# Fitting a helical minibinder to a lipocalin-like domain

How does a small helical protein grip a surface that mixes acidic side chains, exposed backbone and scattered nonpolar groups? Charges and hydrogen-bonding groups need partners to replace the water they lose, while nonpolar groups need a close fit. Our target, a lipocalin-like domain-containing protein from Flavobacteriales, poses both problems to an 84-residue minibinder.

Target sequence: MKKSILLFGICASAFLTSCASTTVAKQEIQTGKEVRGAWTLTNVDYAGLTTNEVQGNVKVTDAVSRVFDTANPECYEGSAWNLVQNNKKGTYTFNNAGADCPQGTADIIWNLEQDGSTTYFIFKDVTGIKAKQNTAGYKMRVDYVDANSMRLVQDINANGKIAQVIYNFQR

Starting binder: VKGMTITEVLLYVAEKYYDQFKESAEKKGISEEEMIEDAMNMLFLIRRYLNAQSPKSKEYHLKGIELIVEKYDLDPEIFEFLKQ

Predicted complex (target, then binder):
Amino acid sequence: MKKSILLFGICASAFLTSCASTTVAKQEIQTGKEVRGAWTLTNVDYAGLTTNEVQGNVKVTDAVSRVFDTANPECYEGSAWNLVQNNKKGTYTFNNAGADCPQGTADIIWNLEQDGSTTYFIFKDVTGIKAKQNTAGYKMRVDYVDANSMRLVQDINANGKIAQVIYNFQR
Amino acid sequence: VKGMTITEVLLYVAEKYYDQFKESAEKKGISEEEMIEDAMNMLFLIRRYLNAQSPKSKEYHLKGIELIVEKYDLDPEIFEFLKQ
């Protein structure tokens, strides 16, 4: 009489395990869907080291003064990013009137990599010759992403210490 | 800073503050090499401040400029000039 209840309990336990795996897969799919599309990089923040640790040492200041082999981090403020998921292509366009900031649009390829619970955003500039010059791309941690916000964190080795550049995106 | 290119701003600051850097370095026993490095770094930080669009990014670079102003006892008028 009670053997059917025990068998039902075992199946329910296996079903719950399957549901947990589905929930993790849905989270990873949602992260991928949230990253694609159009973004504005609204502002850059600096962390990992204090302002005095960075600005009090020229070697550390220099280490955080150029990102993506291209420009000062602040030059990217206001930039428009478009990330296409289907073919992993995209662009970013500078929107900074600053005198020494680059102008125009870069073509990129991008991807997401998972390492445990951490998602990394990786992109490579494929405008002309640059694709041959940087085969590894630029790797950043996805600190969070939702429908309207994304934060990417870049670790920089600055004279033996780790500085961070934080890129805040909105849409 | 209104009506000035970044190059014009940097030349103005270099011309206005050079004697202050030199006088302060002599008084404090700071080497000429260190003083030149700090003066160049201040010019780079001013450029980055002018290029920054967000208040947080501007403040980050202003803090770097503040450290140099304090180190050399420079005229703080630079901050009102940069905010124009």

Every structure and outcome here comes from computation, with nothing measured at the bench. Each mutant is compared with the parent, meaning the best design so far, and swaps are always in the binder.

## L45Y and Y60L

The binder's Leu45, in helix 2, rests against target Gln55. Its Tyr60, in helix 3, lies against target Tyr46, Thr51 and Gln55. Predicted binding is far weaker than the parent's. No reliable pose emerges, so neither the added bulk nor the lost ring can be singled out.

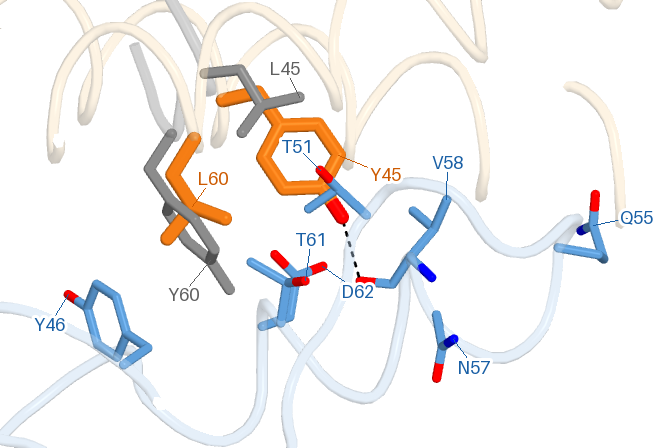
Y60L and L45Y near target Tyr46, Thr51 and Gln55, with old side chains gray, new ones orange and target residues blue. The close-ups each come from a single predicted structure, whose polar contacts are dashed; the text follows the consensus of the predictions, so the two can differ.

## Y60F

This swap removes only the hydroxyl from the binder ring that meets target Tyr46, Thr51 and Gln55. The mutant is expected to bind about as well as the parent, which stays in place. Phe60 keeps target Tyr46 and picks up Val54, while the binder's His61 loses its hold on target Glu74. The hydroxyl appears dispensable.

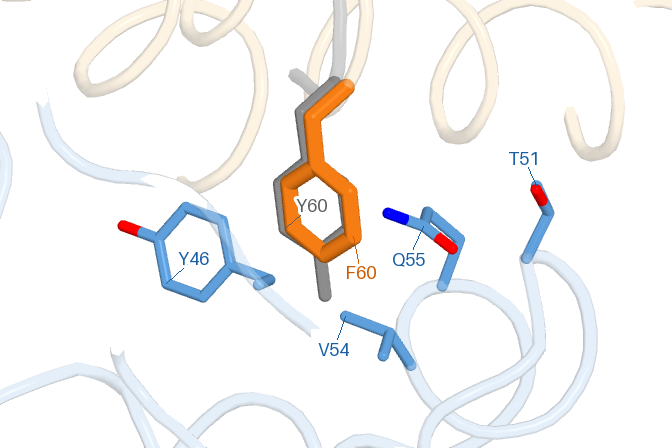
Y60F with target Tyr46, Thr51, Val54 and Gln55.

## R48L and G64E

The binder's Arg48, in helix 2, forms a salt bridge with target Glu74, hydrogen-bonds to Tyr46 and touches Ser65. Its Gly64, in helix 3, grazes target Gln55. The pair is a large step backward in predicted binding, and its placement is uncertain. Leucine cannot make arginine's polar bonds, a plausible cost, though the new glutamate may also contribute.

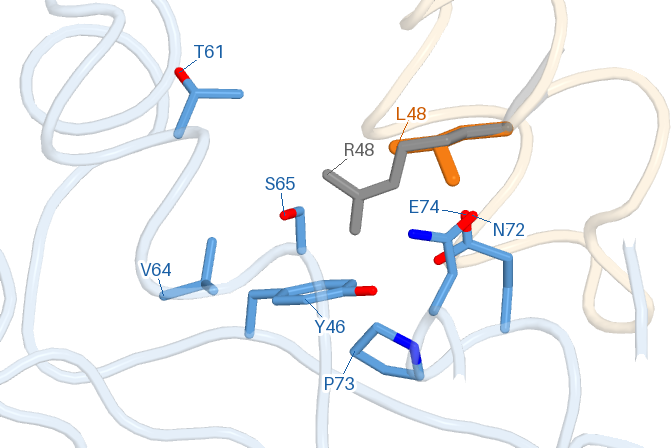
R48L, overlaid on the parent's pose, near target Tyr46, Ser65 and Glu74.

## S57R

The binder's Ser57, in helix 3, only brushes target Val44, Tyr46, Glu74 and Glu77. With arginine there, the modelled interaction is badly undermined and no dependable pose remains. A positive charge looks attractive beside glutamates, but this position may lack room for so long a side chain.

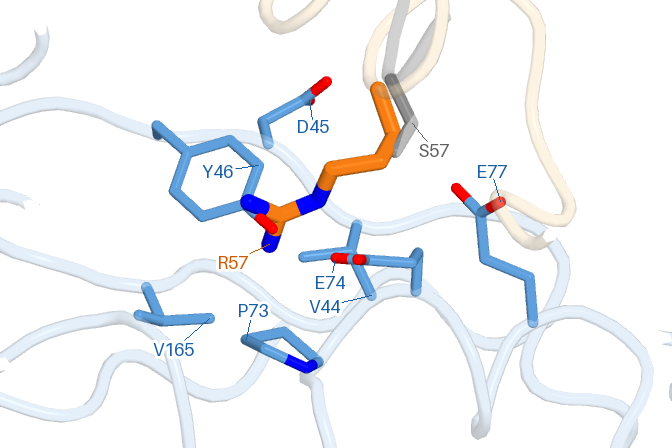
S57R, overlaid on the parent's pose, near target Val44, Tyr46, Glu74 and Glu77.

## I6S and Y60E

The binder's Ile6, in helix 1, leans on target Ala99, and its Tyr60 covers the patch around target Tyr46. Per the model, binding drops sharply, leaving no trustworthy arrangement. Both swaps trade packing surface for polarity, and either could be responsible.

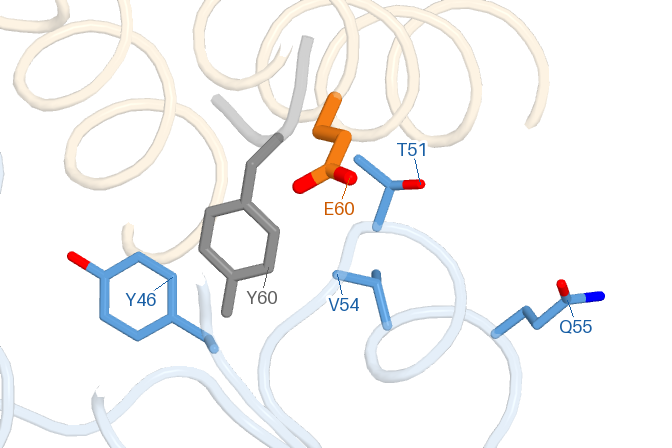
Y60E with target Tyr46, Thr51, Val54 and Gln55.

## Q53F and S57T

Gln53, in the binder loop between helices 2 and 3, hydrogen-bonds with target Glu77 and touches Asn96. The binder's Ser57 sits at the edge of contact with that same glutamate. Computed binding falls well below the parent's.

Phe53 keeps its backbone bond to target Glu77 and reaches Gly78, and Thr57 gains a hydrogen bond to Glu77. However, Gln53's bond to the target backbone and its Asn96 contact disappear, as does a bond from binder Ser54 to Glu77. The new contacts apparently fail to repay the disturbed polar network.

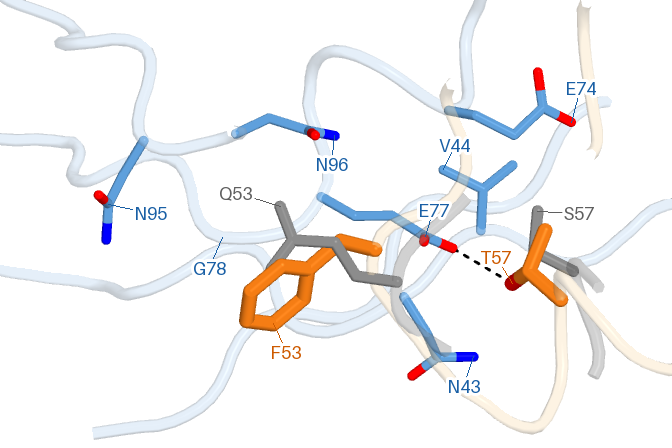
Q53F and S57T near target Glu74, Glu77, Gly78 and Asn96.

## Y60M

Methionine offers a flexible, nonpolar chain in place of the binder ring lying on target Tyr46, Thr51 and Gln55. The mutant is expected to fall far short of the parent, and it finds no convincing pose. Since phenylalanine is tolerated, a flat aromatic shape probably matters here beyond hydrophobicity alone.

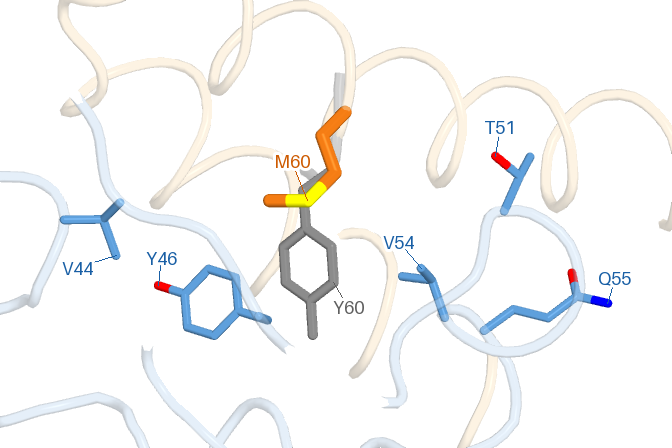
Y60M near target Tyr46, Thr51, Val54 and Gln55.

## S54Y and Y60F

The binder's loop residue Ser54 touches target Asn43 and hydrogen-bonds to Glu77 through both backbone and side chain. Its Tyr60 rests on the target's Tyr46 patch. Together the swaps are a major setback for predicted binding, with the pose unresolved. Y60F alone is neutral in this parent, so suspicion falls on S54Y, whose ring may not fit where serine does.

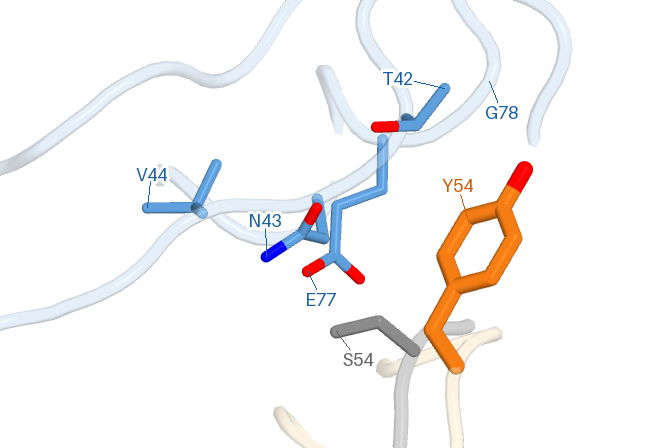
S54Y near target Thr42, Asn43 and Glu77.

## R48Y and Y60N

These swaps replace the binder's Arg48, which links target Glu74 and Tyr46, and its Tyr60, which also contacts Tyr46. The computed interaction is severely weakened, and the binder cannot be placed with confidence. A salt-bridging charge and the ring at position 60 vanish together, so their costs cannot be separated.

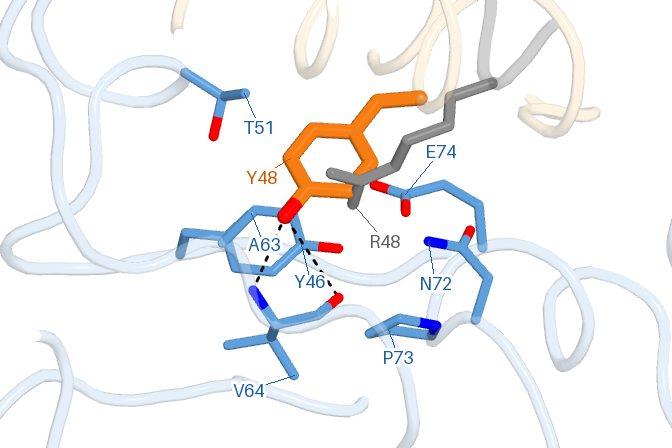
R48Y near target Tyr46, Val64 and Glu74.

## R48K

Lysine puts a compact ammonium group in place of the broad guanidinium with which the binder engages target Glu74 and Tyr46, beside Ser65. Per the model, binding moves upward, and this mutant becomes the parent.

Lys48 keeps those contacts, adds a hydrogen bond to the backbone of target Val64, and packs against Thr61 and Val64. Elsewhere, binder Phe44 meets target Thr61, and binder Ser57 bonds to target Glu77. The smaller charged tip probably fits better among the surrounding oxygens.

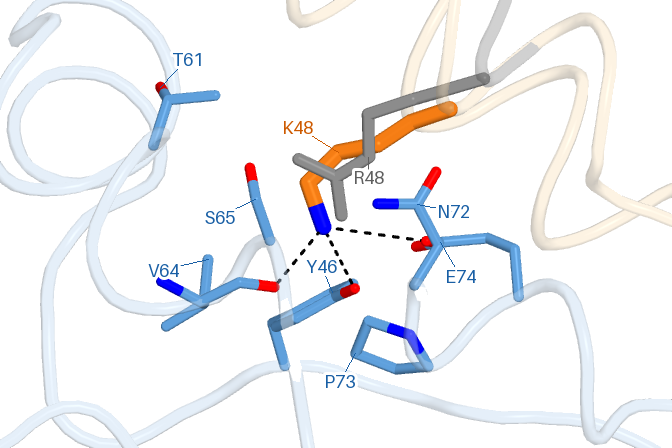
R48K with target Tyr46, Thr61, Val64, Ser65 and Glu74.

## M40H and N41L

In helix 2 of the binder, Met40 scarcely reaches target Val58. Asn41 packs against that valine and hydrogen-bonds to target Thr61 and the Gln55 backbone. Predicted affinity is much lower than the parent's, and no credible pose appears. Leucine cannot supply asparagine's side-chain bonds, which may explain the loss, although the histidine is not tested separately.

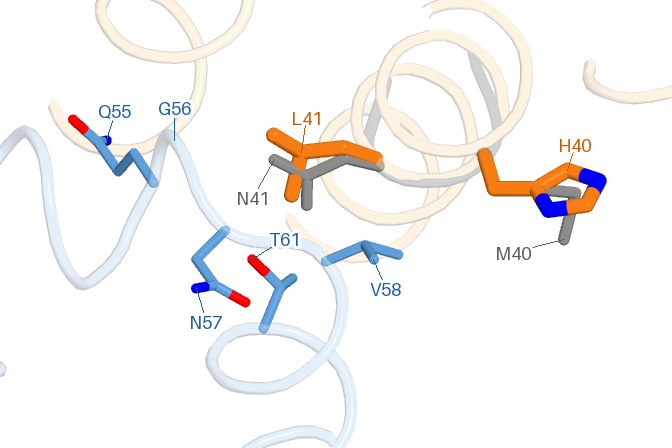
N41L and M40H, overlaid on the parent's pose, near target Gln55, Val58 and Thr61.

## L50A and S54H

The binder's Leu50, in helix 2, lightly touches target Ala99, while its Ser54 hydrogen-bonds to target Glu77. The mutant is expected to bind far less well than the parent, and its position is unsettled. Histidine may crowd the loop, as suspected for tyrosine, but trimming Leu50 could also loosen the binder's own fold.

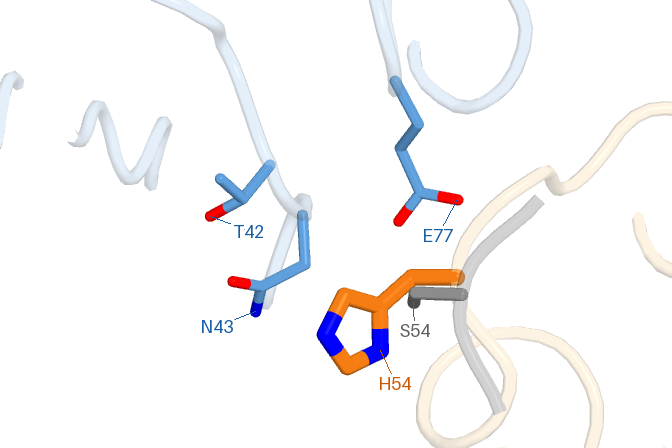
S54H, overlaid on the parent's pose, near target Thr42, Asn43 and Glu77.

## F44A and G64L

The binder's Phe44, in helix 2, presses on target Val58, Thr61 and Asp62, whereas its Gly64 hardly meets target Gln55. In predicted binding, the pair improves on the parent, and both swaps are carried forward.

The pose shifts. Ala44 just skims target Ala63 and Ser65, and Leu64 packs against target Val60. The binder's Glu37 and Asp38 now form salt bridges with target Lys59. Binder Asn41 leaves target Gln55 and Val58 and bonds to the Val60 backbone. Removing bulk from one helix while adding it to the next may let this stretch of target settle more snugly, but neither swap can claim the gain alone.

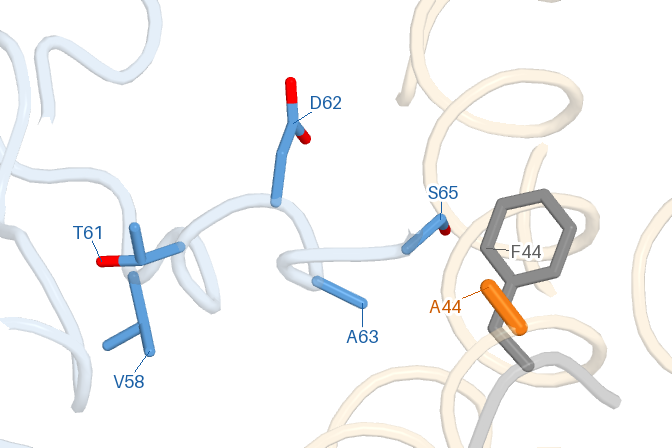
F44A near target Val58, Thr61, Asp62, Ala63 and Ser65.

## L45W and N51S

The binder's Leu45 now rests on target Ala63. Its Asn51, in helix 2, hydrogen-bonds to target Asn72, Asn96 and Asp100 and nestles against Cys75, Ala99 and Cys101. These swaps greatly undermine the predicted interaction.

Ser51 retains only the backbone bond to target Asn96. Trp45 lands on target Val60, while the salt bridges to Lys59 and binder Asn41's bond to Val60 are lost. Serine seems too short for its network and tryptophan may displace its neighbours, so both could contribute.

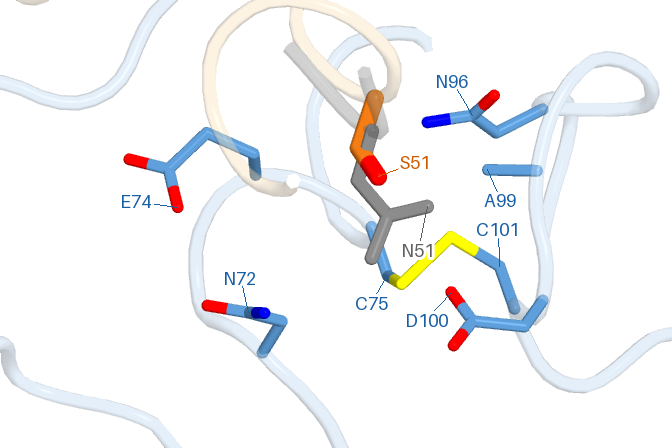
N51S with target Asn72, Cys75, Asn96, Ala99, Asp100 and Cys101.

## L45Y and Y60F

In this parent, binder Leu45 contacts target Ala63, and binder Tyr60 contacts target Tyr46. Per the model, binding declines steeply.

Phe60 keeps target Tyr46 and adds Ala163. Tyr45 moves onto target Val60, while binder Asp38 loses target Lys59 and binder Asn41 loses its bonds to the Val60 and Thr61 backbone. The resemblance to the tryptophan mutant implicates bulk at position 45, although Y60F is known to be neutral only in the starting design.

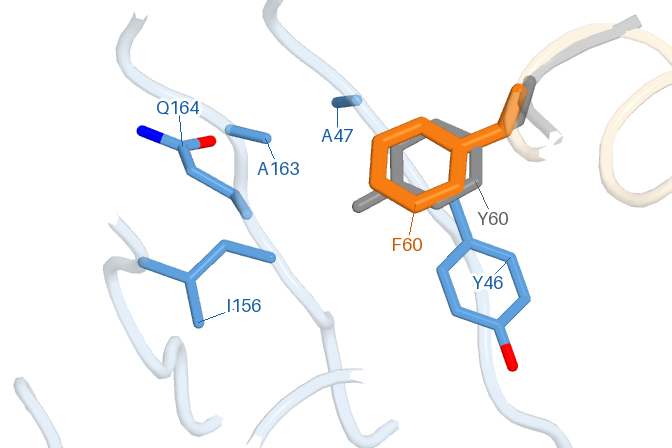
Y60F, with the parent overlaid on the new pose, near target Tyr46 and Ala163.

## S54D and L64A

The binder's Ser54 hydrogen-bonds to target Glu77, and its Leu64 covers target Val60. Modelled binding is far weaker than the parent's.

The binder adopts a different pose, with Asp54 forming a salt bridge to target Arg151 and Ala64 touching target Gln27. Repulsion from Glu77 and reduced packing on Val60 could each disfavor the parent's arrangement.

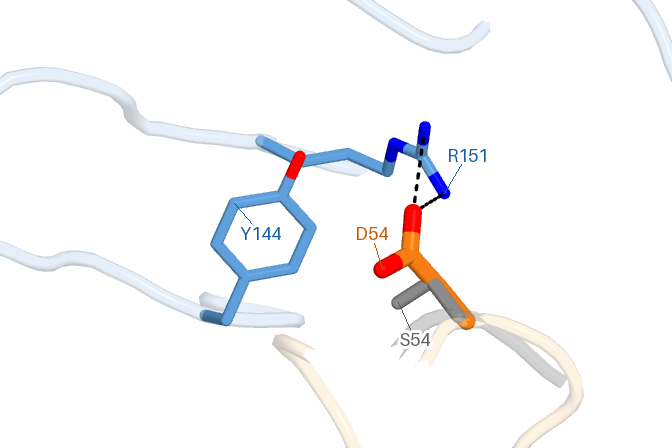
S54D, with the parent overlaid on the new pose, near target Tyr144 and Arg151.

## The resulting design

The best design combines R48K, F44A and G64L. It is predicted to bind far better than the starting binder, and its interface is modelled with confidence.

Final binder: VKGMTITEVLLYVAEKYYDQFKESAEKKGISEEEMIEDAMNMLALIRKYLNAQSPKSKEYHLKLIELIVEKYDLDPEIFEFLKQ

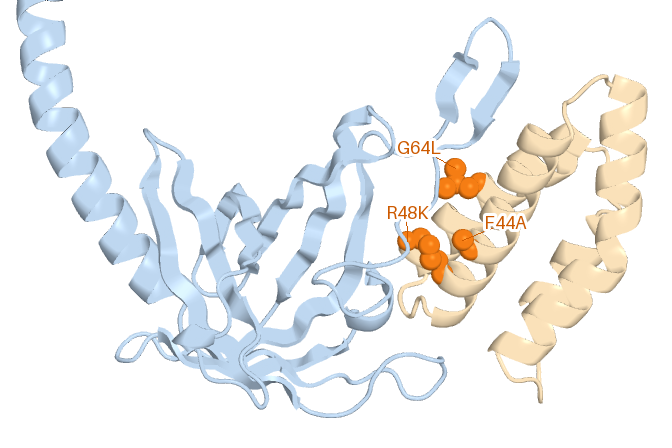
The whole final complex, with the target pale blue, the binder pale orange and the side chains that differ from the start as orange spheres.

## What this target wants from a binder

The predictions favor a polar centre with well-matched side chains. Lysine at binder position 48 pairs with target Glu74 while bonding to Tyr46 and the Val64 backbone. Binder Asn51 reaches target Asn72 and Asp100, and binder Gln53 and the small, neutral Ser54 hold target Glu77. Binder Asn41 bonds to the backbone of target Val60, Thr61 and Ala63. Further salt bridges, not tested directly, join binder Arg47 to target Asp100 and binder Glu37 and Asp38 to target Lys59.

For packing, the predictions favor an aromatic ring at binder position 60 against target Tyr46, and leucine at binder position 45 against target Ala63. They also favor binder Ala44 together with Leu64, which joins Leu67 and Ile68 around target Val60.

The clearest swaps to avoid are arginine at binder position 57 and methionine at 60, each costly alone. Paired swaps also warn, less firmly, against large rings at 45, bulk or negative charge at 54, loss of the charge at 48, and removal of the amides at 41, 51 and 53.